Substitutions in a minibinder against a RimJ/RimL acetyltransferase

A glutamate sits on an exposed strand of our target, offering a partner both its backbone and its charged side chain. The target is a protein N-acetyltransferase of the RimJ/RimL family from Roseobacteraceae, and the partner is a 76-residue minibinder. All structures here are computed, and every verdict on binding is a prediction drawn from a modelled interface rather than a measurement.

Target sequence: MRAPVLETTRLFLRRPTQSDIGSLLARLRAGAPRLSTAPLCGPRALAQTVPIVCQWDLCGTGLFAVLAKGCDEPLGLAGPWHATGWQEPELGWLFWDTADADTLAPEAVHAARDFAARGLGWREIVSLVDAEDRRSAALARSCGAIGDPFCDDGTEALVFRHPVPARSGGWRRAA

Starting binder sequence: MTEAQKAMVQFVEDSARYLKEGGDEPIDWILPTDDVNLFTEEMVEDIEREFNVLIIIEKFDDGESWVHIYNLDLMN

Backbone model:
Amino acid sequence: MRAPVLETTRLFLRRPTQSDIGSLLARLRAGAPRLSTAPLCGPRALAQTVPIVCQWDLCGTGLFAVLAKGCDEPLGLAGPWHATGWQEPELGWLFWDTADADTLAPEAVHAARDFAARGLGWREIVSLVDAEDRRSAALARSCGAIGDPFCDDGTEALVFRHPVPARSGGWRRAA
Amino acid sequence: MTEAQKAMVQFVEDSARYLKEGGDEPIDWILPTDDVNLFTEEMVEDIEREFNVLIIIEKFDDGESWVHIYNLDLMN
């Protein structure tokens, strides 16, 4: 099953194209500044491009390319992501450090989280953020996630637990 | 229709056009339930007929709704 295109007031979220992956690689190689969850925040993020593509091929979902309406260059990526092997399902993101991204990133995170919760049925959603990455932690907090230190075996990360919207038995028109 | 209803019809028509012009995937539009409540059944049916789409509205208790738009040309 293919994931839908997600639409919000100001954004489209869609499967990354090959052009999107090429642009991602170029920016990562250039060391472009960004806000991101832990697997995507350092120079090792280049290796994550393979899992990004593979998850879409295997699962039909993954990190969506995030586009502001009227723009054809993605602001970043957001979506369901299993890069760290954490026990709970992960929501991942990466947003290039631009003026527009600061205002639009929370809207993208909300949409991706809502898709994970309501589209995929996830009841526990976490984002892992490097403990020293204060700006990325601030983004997670602005989205209503609550960060707790993870102290297993001395590893320092913030585990942000997202509010998960209640799943109601809402009315739908029969197909 | 009120002016607010006309604006909402225009937004859904624009999404339906986007879907017809290139998208293979359905659209899930995430928006406040108050905005969705501006639609009447007649308005939805008119859009479905005009664009040959299926619109399914899902309302949640927290004030959020999803409007699912499917291109019926692709669902043979």
């Amino acid at each position: 099953m293919r994931a839908p295109v997600l639409e919000t007031t100001r954004l489209f979220l869609r499967r990354p194209t090959q052009s999107d992956i090429g642009s991602l690689l170029a920016r990562l190689r250039a060391g472009a500044p960004r806000l991101s969850t832990a697997p995507l925040c350092g120079p090792r993020a280049l290796a994550q491009t393979v899992p990004i593509v593979c998850q879409w091929d295997l699962c039909g979902t993954g990190l969506f390319a995030v586009l502001a309406k009227g723009c054809d260059e993605p602001l970043g990526l957001a979506g369901p992501w299993h890069a760290t092997g954490w026990q709970e399902p992960e929501l991942g993101w990466l947003f290039w450090d631009t003026a527009d991204a600061d205002t639009l990133a929370p809207e993208a995170v909300h949409a991706a989280r809502d898709f994970a919760a309501r589209g995929l049925g996830w009841r526990e959603i976490v984002s892992l953020v490097d403990a020293e990455d204060r700006r990325s932690a601030a983004l997670a907090r602005s989205c209503g996630a609550i960060g707790d230190p993870f102290c297993d075996d001395g590893t320092e990360a913030l585990v942000f637990r997202h509010p998960v919207p209640a799943r109601s038995g809402g009315w739908r028109r029969a197909a | 229709m009120t002016e607010a209803q006309k604006a909402m019809v225009q937004f859904v028509e624009d999404s339906a056009r986007y879907l017809k012009e290139g998208g293979d995937e359905p659209i899930d539009w995430i928006l406040p339930t108050d905005d969705v409540n501006l639609f009447t059944e007649e308005m939805v049916e008119d859009i479905e007929r005009e664009f040959n789409v299926l619109i399914i509205i899902e309302k949640f208790d927290d004030g959020e709704s999803w409007v699912h738009i499917y291109n019926l040309d692709l669902m043979n």

The binder's first strand pairs with target Val5 and that glutamate, Glu7. Its Phe60, Asp62, Glu64 and Trp66 gather around Arg118 on a target helix, while its second strand and third helix meet the target's tail near Arg173. Each candidate is compared with the baseline, the best design so far.

What happens with D28I, in the binder's first strand, where Asp28 rests on target Pro4 and forms backbone hydrogen bonds with Val5 and Glu7? The predicted effect is large and positive, and this becomes the baseline. Ile28 keeps the same contacts, though binder Ile55 and Ile56 lose theirs with the target's tail. Isoleucine probably helps because it favors strands and gives the proline ring a nonpolar neighbor.

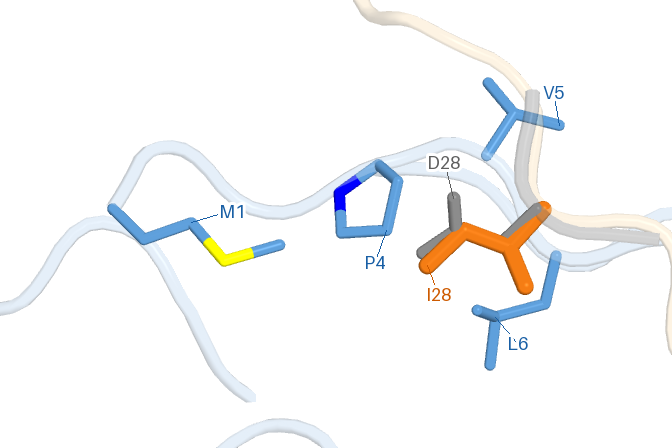
D28I beside target Met1, Pro4, Val5 and Leu6, with the old side chain gray, the new one orange and target residues blue. The close-ups each come from a single predicted structure, whose polar contacts are dashed; the text follows the consensus of the predictions, so the two can differ.

In the second strand, binder Glu58 only grazes target Trp171 and Arg172. Does E58N matter? Its predicted effect is strongly negative, so Glu58 stays. The candidate has no reliable placement on the target. Such light contacts explain little, but asparagine is a poor strand former and may unsettle this part of the sheet.

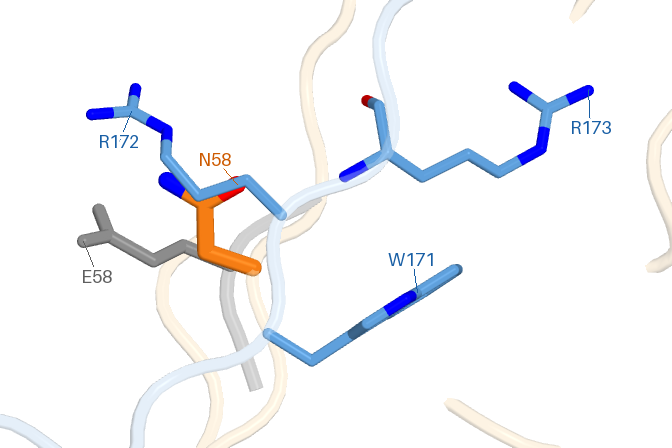
E58N laid onto the earlier pose, with target Trp171, Arg172 and Arg173.

How about I57E/H68E? Binder Ile57, in the second strand, brushes target Trp171, Arg172 and Arg173, while His68, in the binder's third strand, has no lasting contact. The pair has a large negative predicted effect and is dropped. No dependable bound arrangement emerges. Extra charge may destabilize an already acidic sheet, though neither substitution can be blamed alone.

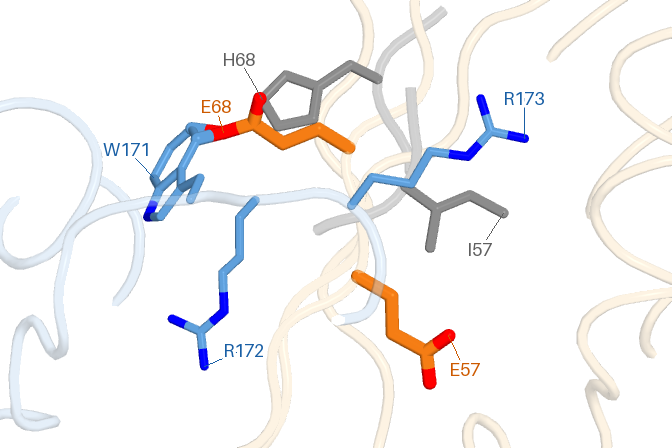
I57E/H68E, with target Trp171, Arg172 and Arg173.

Return to binder Ile28, lying against target Pro4 and paired with Val5 and Glu7. What does I28S do? The predicted effect is sharply negative, and isoleucine remains. With serine, the complex cannot be modelled with confidence. Both small polar residues, aspartate and serine, trail isoleucine, suggesting a need for nonpolar bulk, strand preference or both.

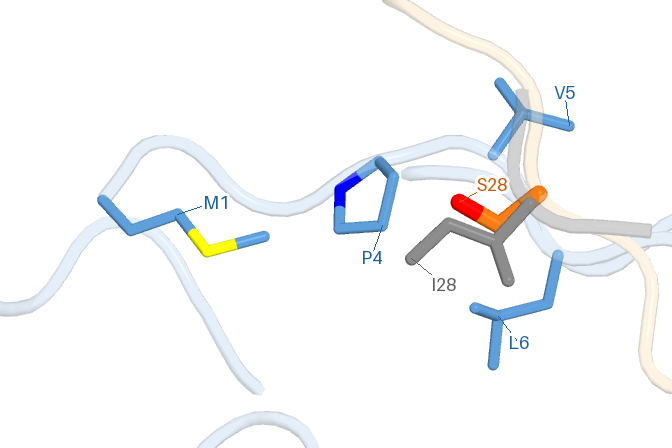
I28S laid onto the earlier pose, with target Met1, Pro4, Val5 and Leu6.

Binder Pro26, on the same strand, also leans on target Pro4 and shares a backbone hydrogen bond with Val5. What would you expect of P26Q? The predicted effect is positive, and the baseline takes it up. Gln26 preserves both contacts, while binder Asp24 trades a salt bridge with target Arg2 for contact with Val5. Removing proline's rigid ring may let the strand pair more comfortably.

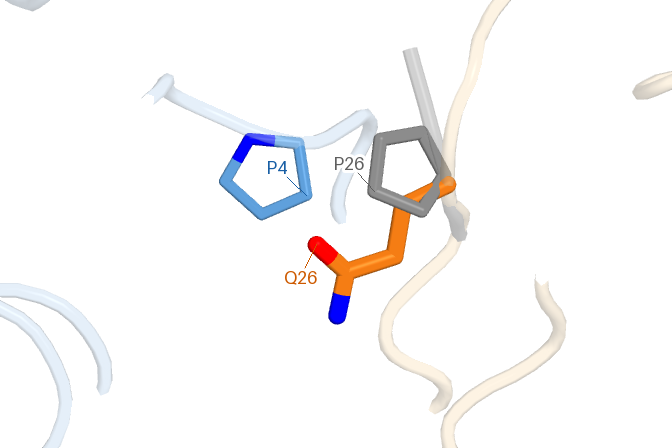
P26Q beside target Pro4.

In the third helix, binder Val44 just reaches target Arg173. How does the longer side chain of V44M fare? The predicted effect is about neutral, so valine stays. Met44 lies against the arginine, and binder Glu41 gains a salt bridge to it. Added contacts need not improve a design, perhaps because holding flexible side chains still has a cost.

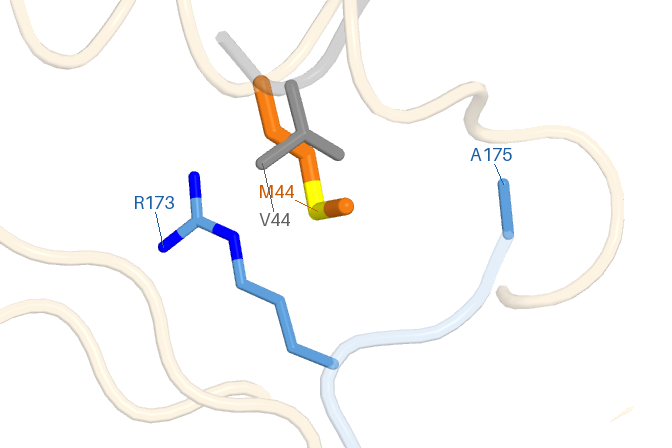
V44M, with target Arg173 and Ala175.

Binder Ile27, in the first strand, sits against target Val5. What follows from I27K? A large negative predicted effect follows, and the baseline holds. Lys27 still meets Val5 and adds a salt bridge to target Glu7, while binder Ile28 picks up target Leu6. These gains do not explain the result. Giving up a branched, nonpolar residue in the pairing strand probably costs more than the charge pair returns.

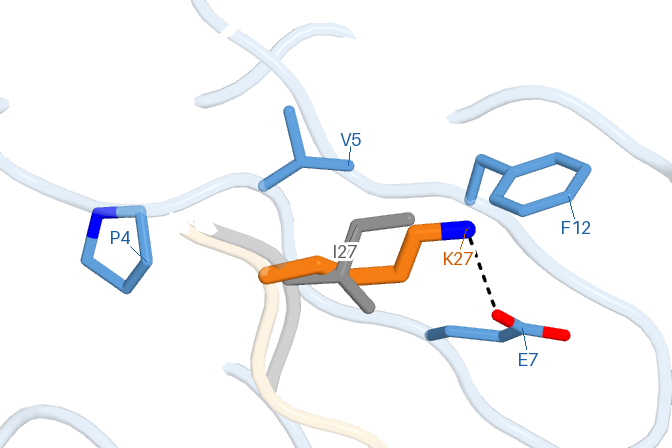
I27K, with target Pro4, Val5, Glu7 and Phe12.

From the first helix, binder Ser15 hydrogen-bonds to target Glu7. Where does S15N rank? It falls below the baseline, with a negative predicted effect. Asn15 keeps the bond and binder Ile28 gains target Leu6, but binder Trp29 loses target Thr8. The larger amide may fit less easily beside the paired strands.

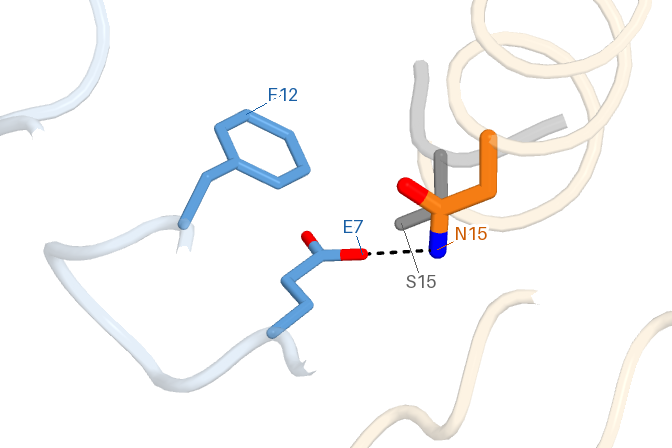
S15N, with target Glu7 and Phe12.

What about E48M, in the third helix, where binder Glu48 makes only glancing contact with target Ala175? The predicted effect is heavily negative, and glutamate is retained. The candidate finds no trustworthy position on the target. Glu48 forms a salt bridge with target Arg173 in the starting model, so its charge may matter near this basic tail, although the baseline's contacts do not show why.

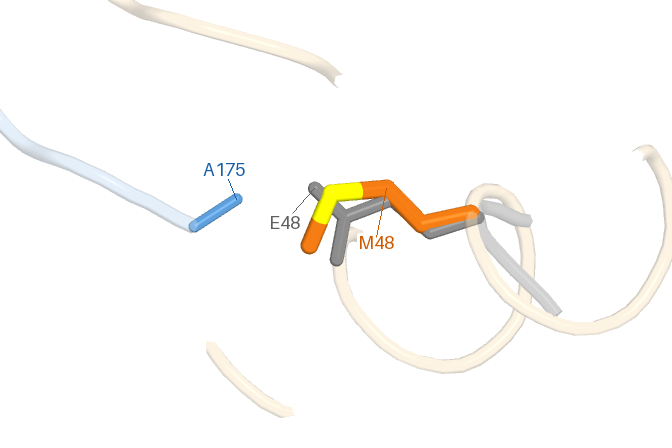
E48M laid onto the earlier pose, with target Ala175.

Neither Phe11, in the binder's first helix, nor Phe39, in one of its loops, touches the target consistently. What comes of F11K/F39L? The predicted effect is positive, and both substitutions join the baseline. Lys11 and Leu39 make no regular contact either, so the interface offers no explanation. The benefit may lie in the binder's own fold, and either substitution could be responsible.

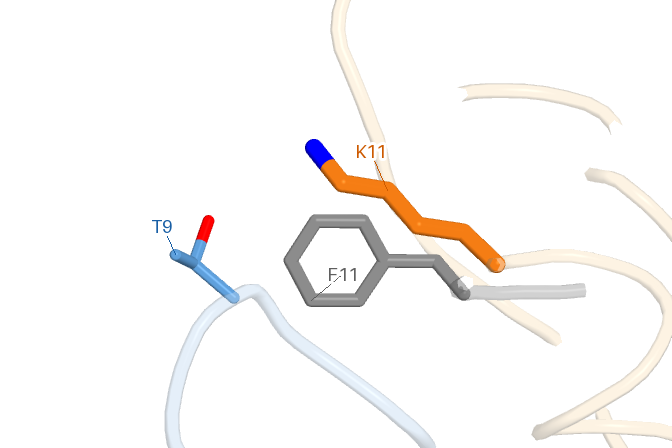
F11K, with target Thr9.

Asp61, in a binder loop, hydrogen-bonds to target Ser168. How does D61L compare? There is essentially no predicted effect, and the baseline stands. Leu61 has no persistent target contact, which suggests that this bond between loops contributes little.

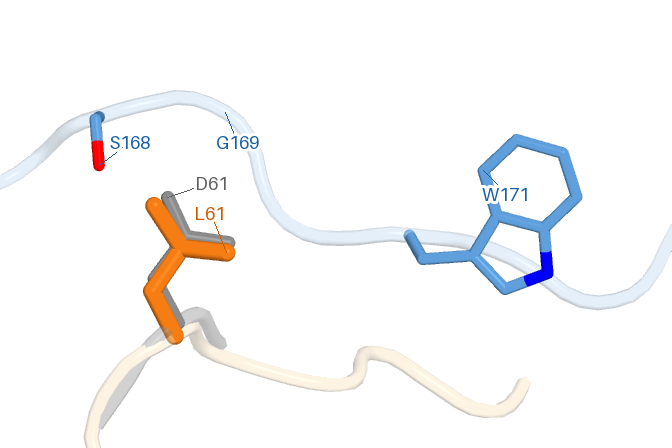
D61L, with target Ser168, Gly169 and Trp171.

In the first helix, binder Ser15 bonds to target Glu7 and binder Tyr18 rests on target Phe12. What is your guess for S15A/Y18R? The predicted effect is strongly negative, and neither is kept. Ala15 scarcely reaches Glu7. Arg18 forms a salt bridge with it and still meets Phe12, but comes near the like charge of target Lys69, and binder Ile27 loses target Val5. The missing hydroxyl, the repulsion or both could be at fault.

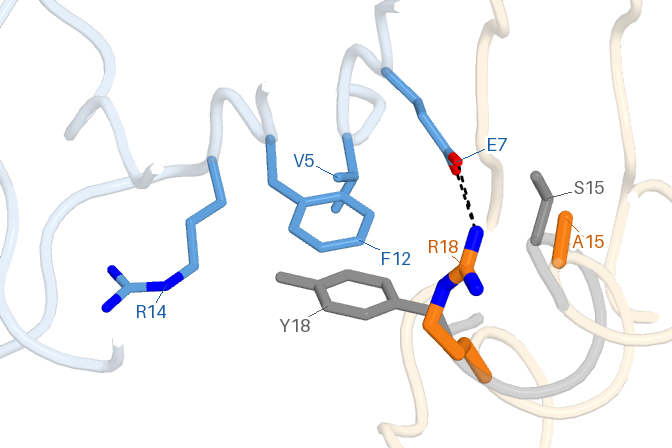
S15A/Y18R, with target Val5, Glu7, Phe12 and Arg14.

On the third helix, binder Glu41 forms a salt bridge with target Arg173, which binder Glu45 only skims. What does E41R/E45D bring? The predicted effect is roughly nil, leaving the baseline in place. Arg41 brushes target Ala174 and Ala175, and Asp45 takes over the bridge, while binder Ile57 and Lys59 lose their backbone bonds to the tail. One acid may be standing in for another.

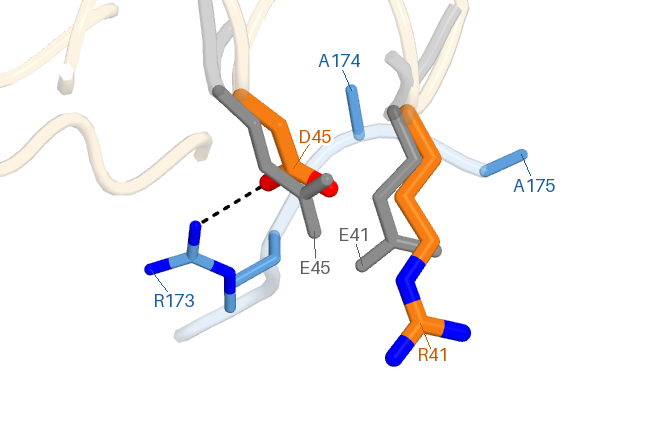
E41R/E45D, with target Arg173, Ala174 and Ala175.

S15K/L54V replaces binder Ser15, the partner of target Glu7, along with Leu54, which lies in the binder's second strand without stable target contact. Which way does it go? The predicted effect is negative by a wide margin, and the pair is set aside. Lys15 forms a salt bridge with Glu7, and Val54 stays clear of the target. Binder Ile28 gains target Leu6, but binder Tyr18, Ile27 and Trp29 lose target Phe12, Val5 and Thr8, respectively. The long lysine may crowd this patch, though a role for Val54 cannot be excluded.

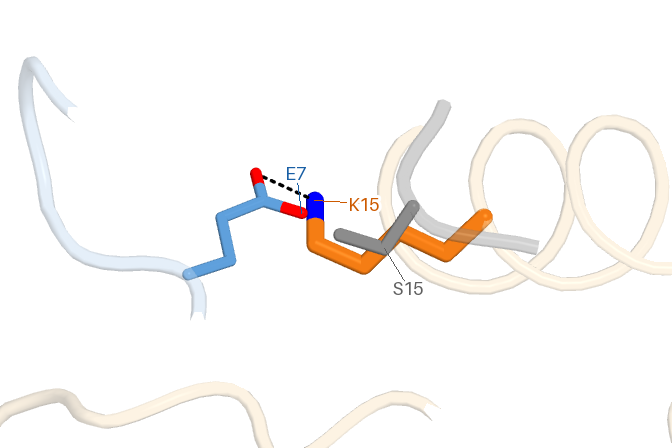
S15K beside target Glu7.

Binder Glu41 and Val44 both engage target Arg173 in this baseline, the first by charge and the second by packing. How does E41F/V44S turn out? Its predicted effect is large and negative, so the baseline is unchanged. The binder sits differently, with Phe41 against target Thr9 and Ser44 just touching it. Losing the hold on Arg173 may permit the shift, but the substitutions cannot be separated.

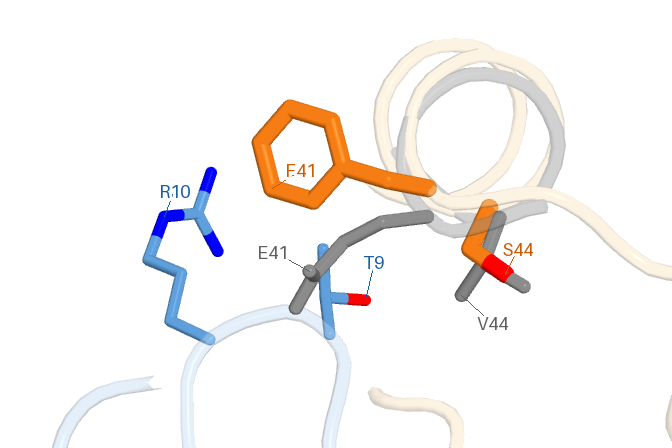
E41F/V44S, with the old binder laid onto the new pose beside target Thr9 and Arg10.

Binder Phe60, in the second strand, lies against target Arg118. What does F60M change? The predicted effect is negative, and phenylalanine stays. Met60 touches the same arginine, but a flat aromatic ring probably suits that side chain better, offering a broad face and an attraction to its positive charge.

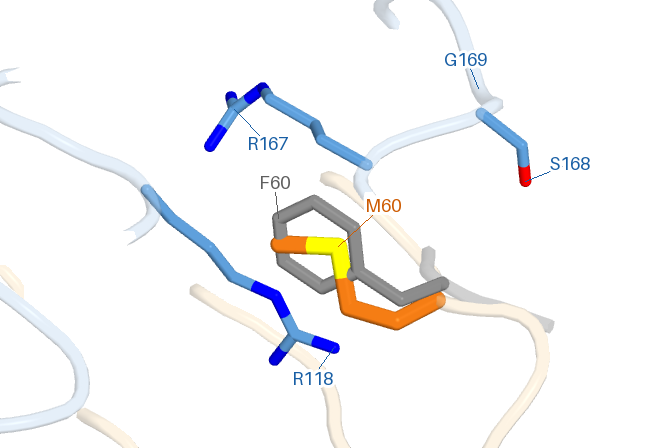
F60M, with target Arg118, Arg167, Ser168 and Gly169.

Consider binder Glu58 again, in light contact with target Trp171 and Arg172. What happens with E58W? The predicted effect is close to neutral, and it is not adopted. Trp58 settles against Trp171 and binder Ile28 gains target Leu6, but binder Ile57 and Lys59 lose their backbone bonds to the tail, and binder Trp66 leaves target Phe115. Gains and losses may cancel. Since tryptophan is tolerated, lost charge alone is unlikely to explain the asparagine result.

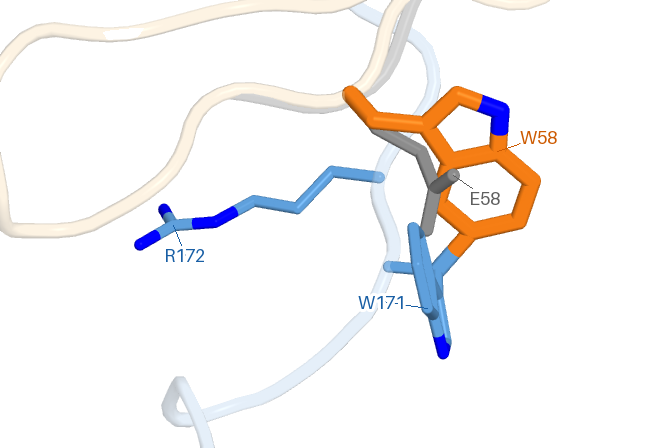
E58W, with target Trp171 and Arg172.

The best design of the series carries F11K/P26Q/D28I/F39L, and relative to the start its predicted effect is large and positive.

Final binder sequence: MTEAQKAMVQKVEDSARYLKEGGDEQIIWILPTDDVNLLTEEMVEDIEREFNVLIIIEKFDDGESWVHIYNLDLMN

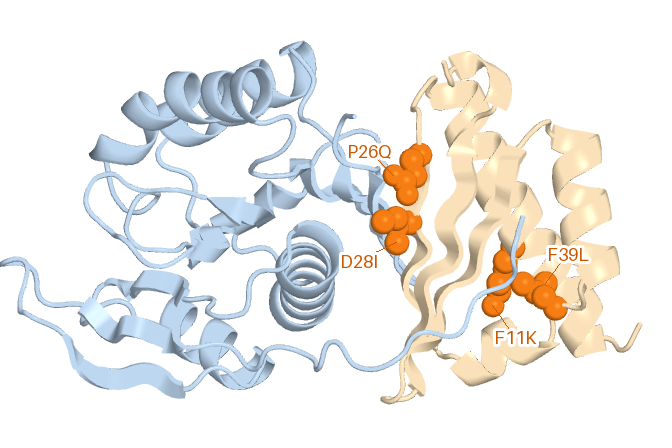
The final complex, with the target pale blue, the binder pale orange and the side chains that differ from the start as orange spheres.

So what does this target want? Along its exposed strand, the predictions favor backbone pairing through binder positions 26, 28 and 30, with glutamine over proline at 26 and branched, nonpolar side chains at 27 and 28. They prefer a small hydrogen-bond donor, serine, at binder position 15 for target Glu7, with binder Tyr18 nearby on target Phe12. At target Arg118 they favor an aromatic ring at binder position 60. Binder Asp62, Glu64 and Trp66 complete that patch, although no candidate tests them.

Along the target's tail, the favored design pairs binder Ile57 and Lys59 with the backbone of target Arg173 and Trp171, and offers that arginine the acids at binder positions 41 and 48. The predictions argue against small polar residues at binder position 28, asparagine at 58 and methionine at 48 or 60. They also discourage reaching for target Glu7 with a long basic side chain, since every candidate that gains such a salt bridge ranks far below its baseline.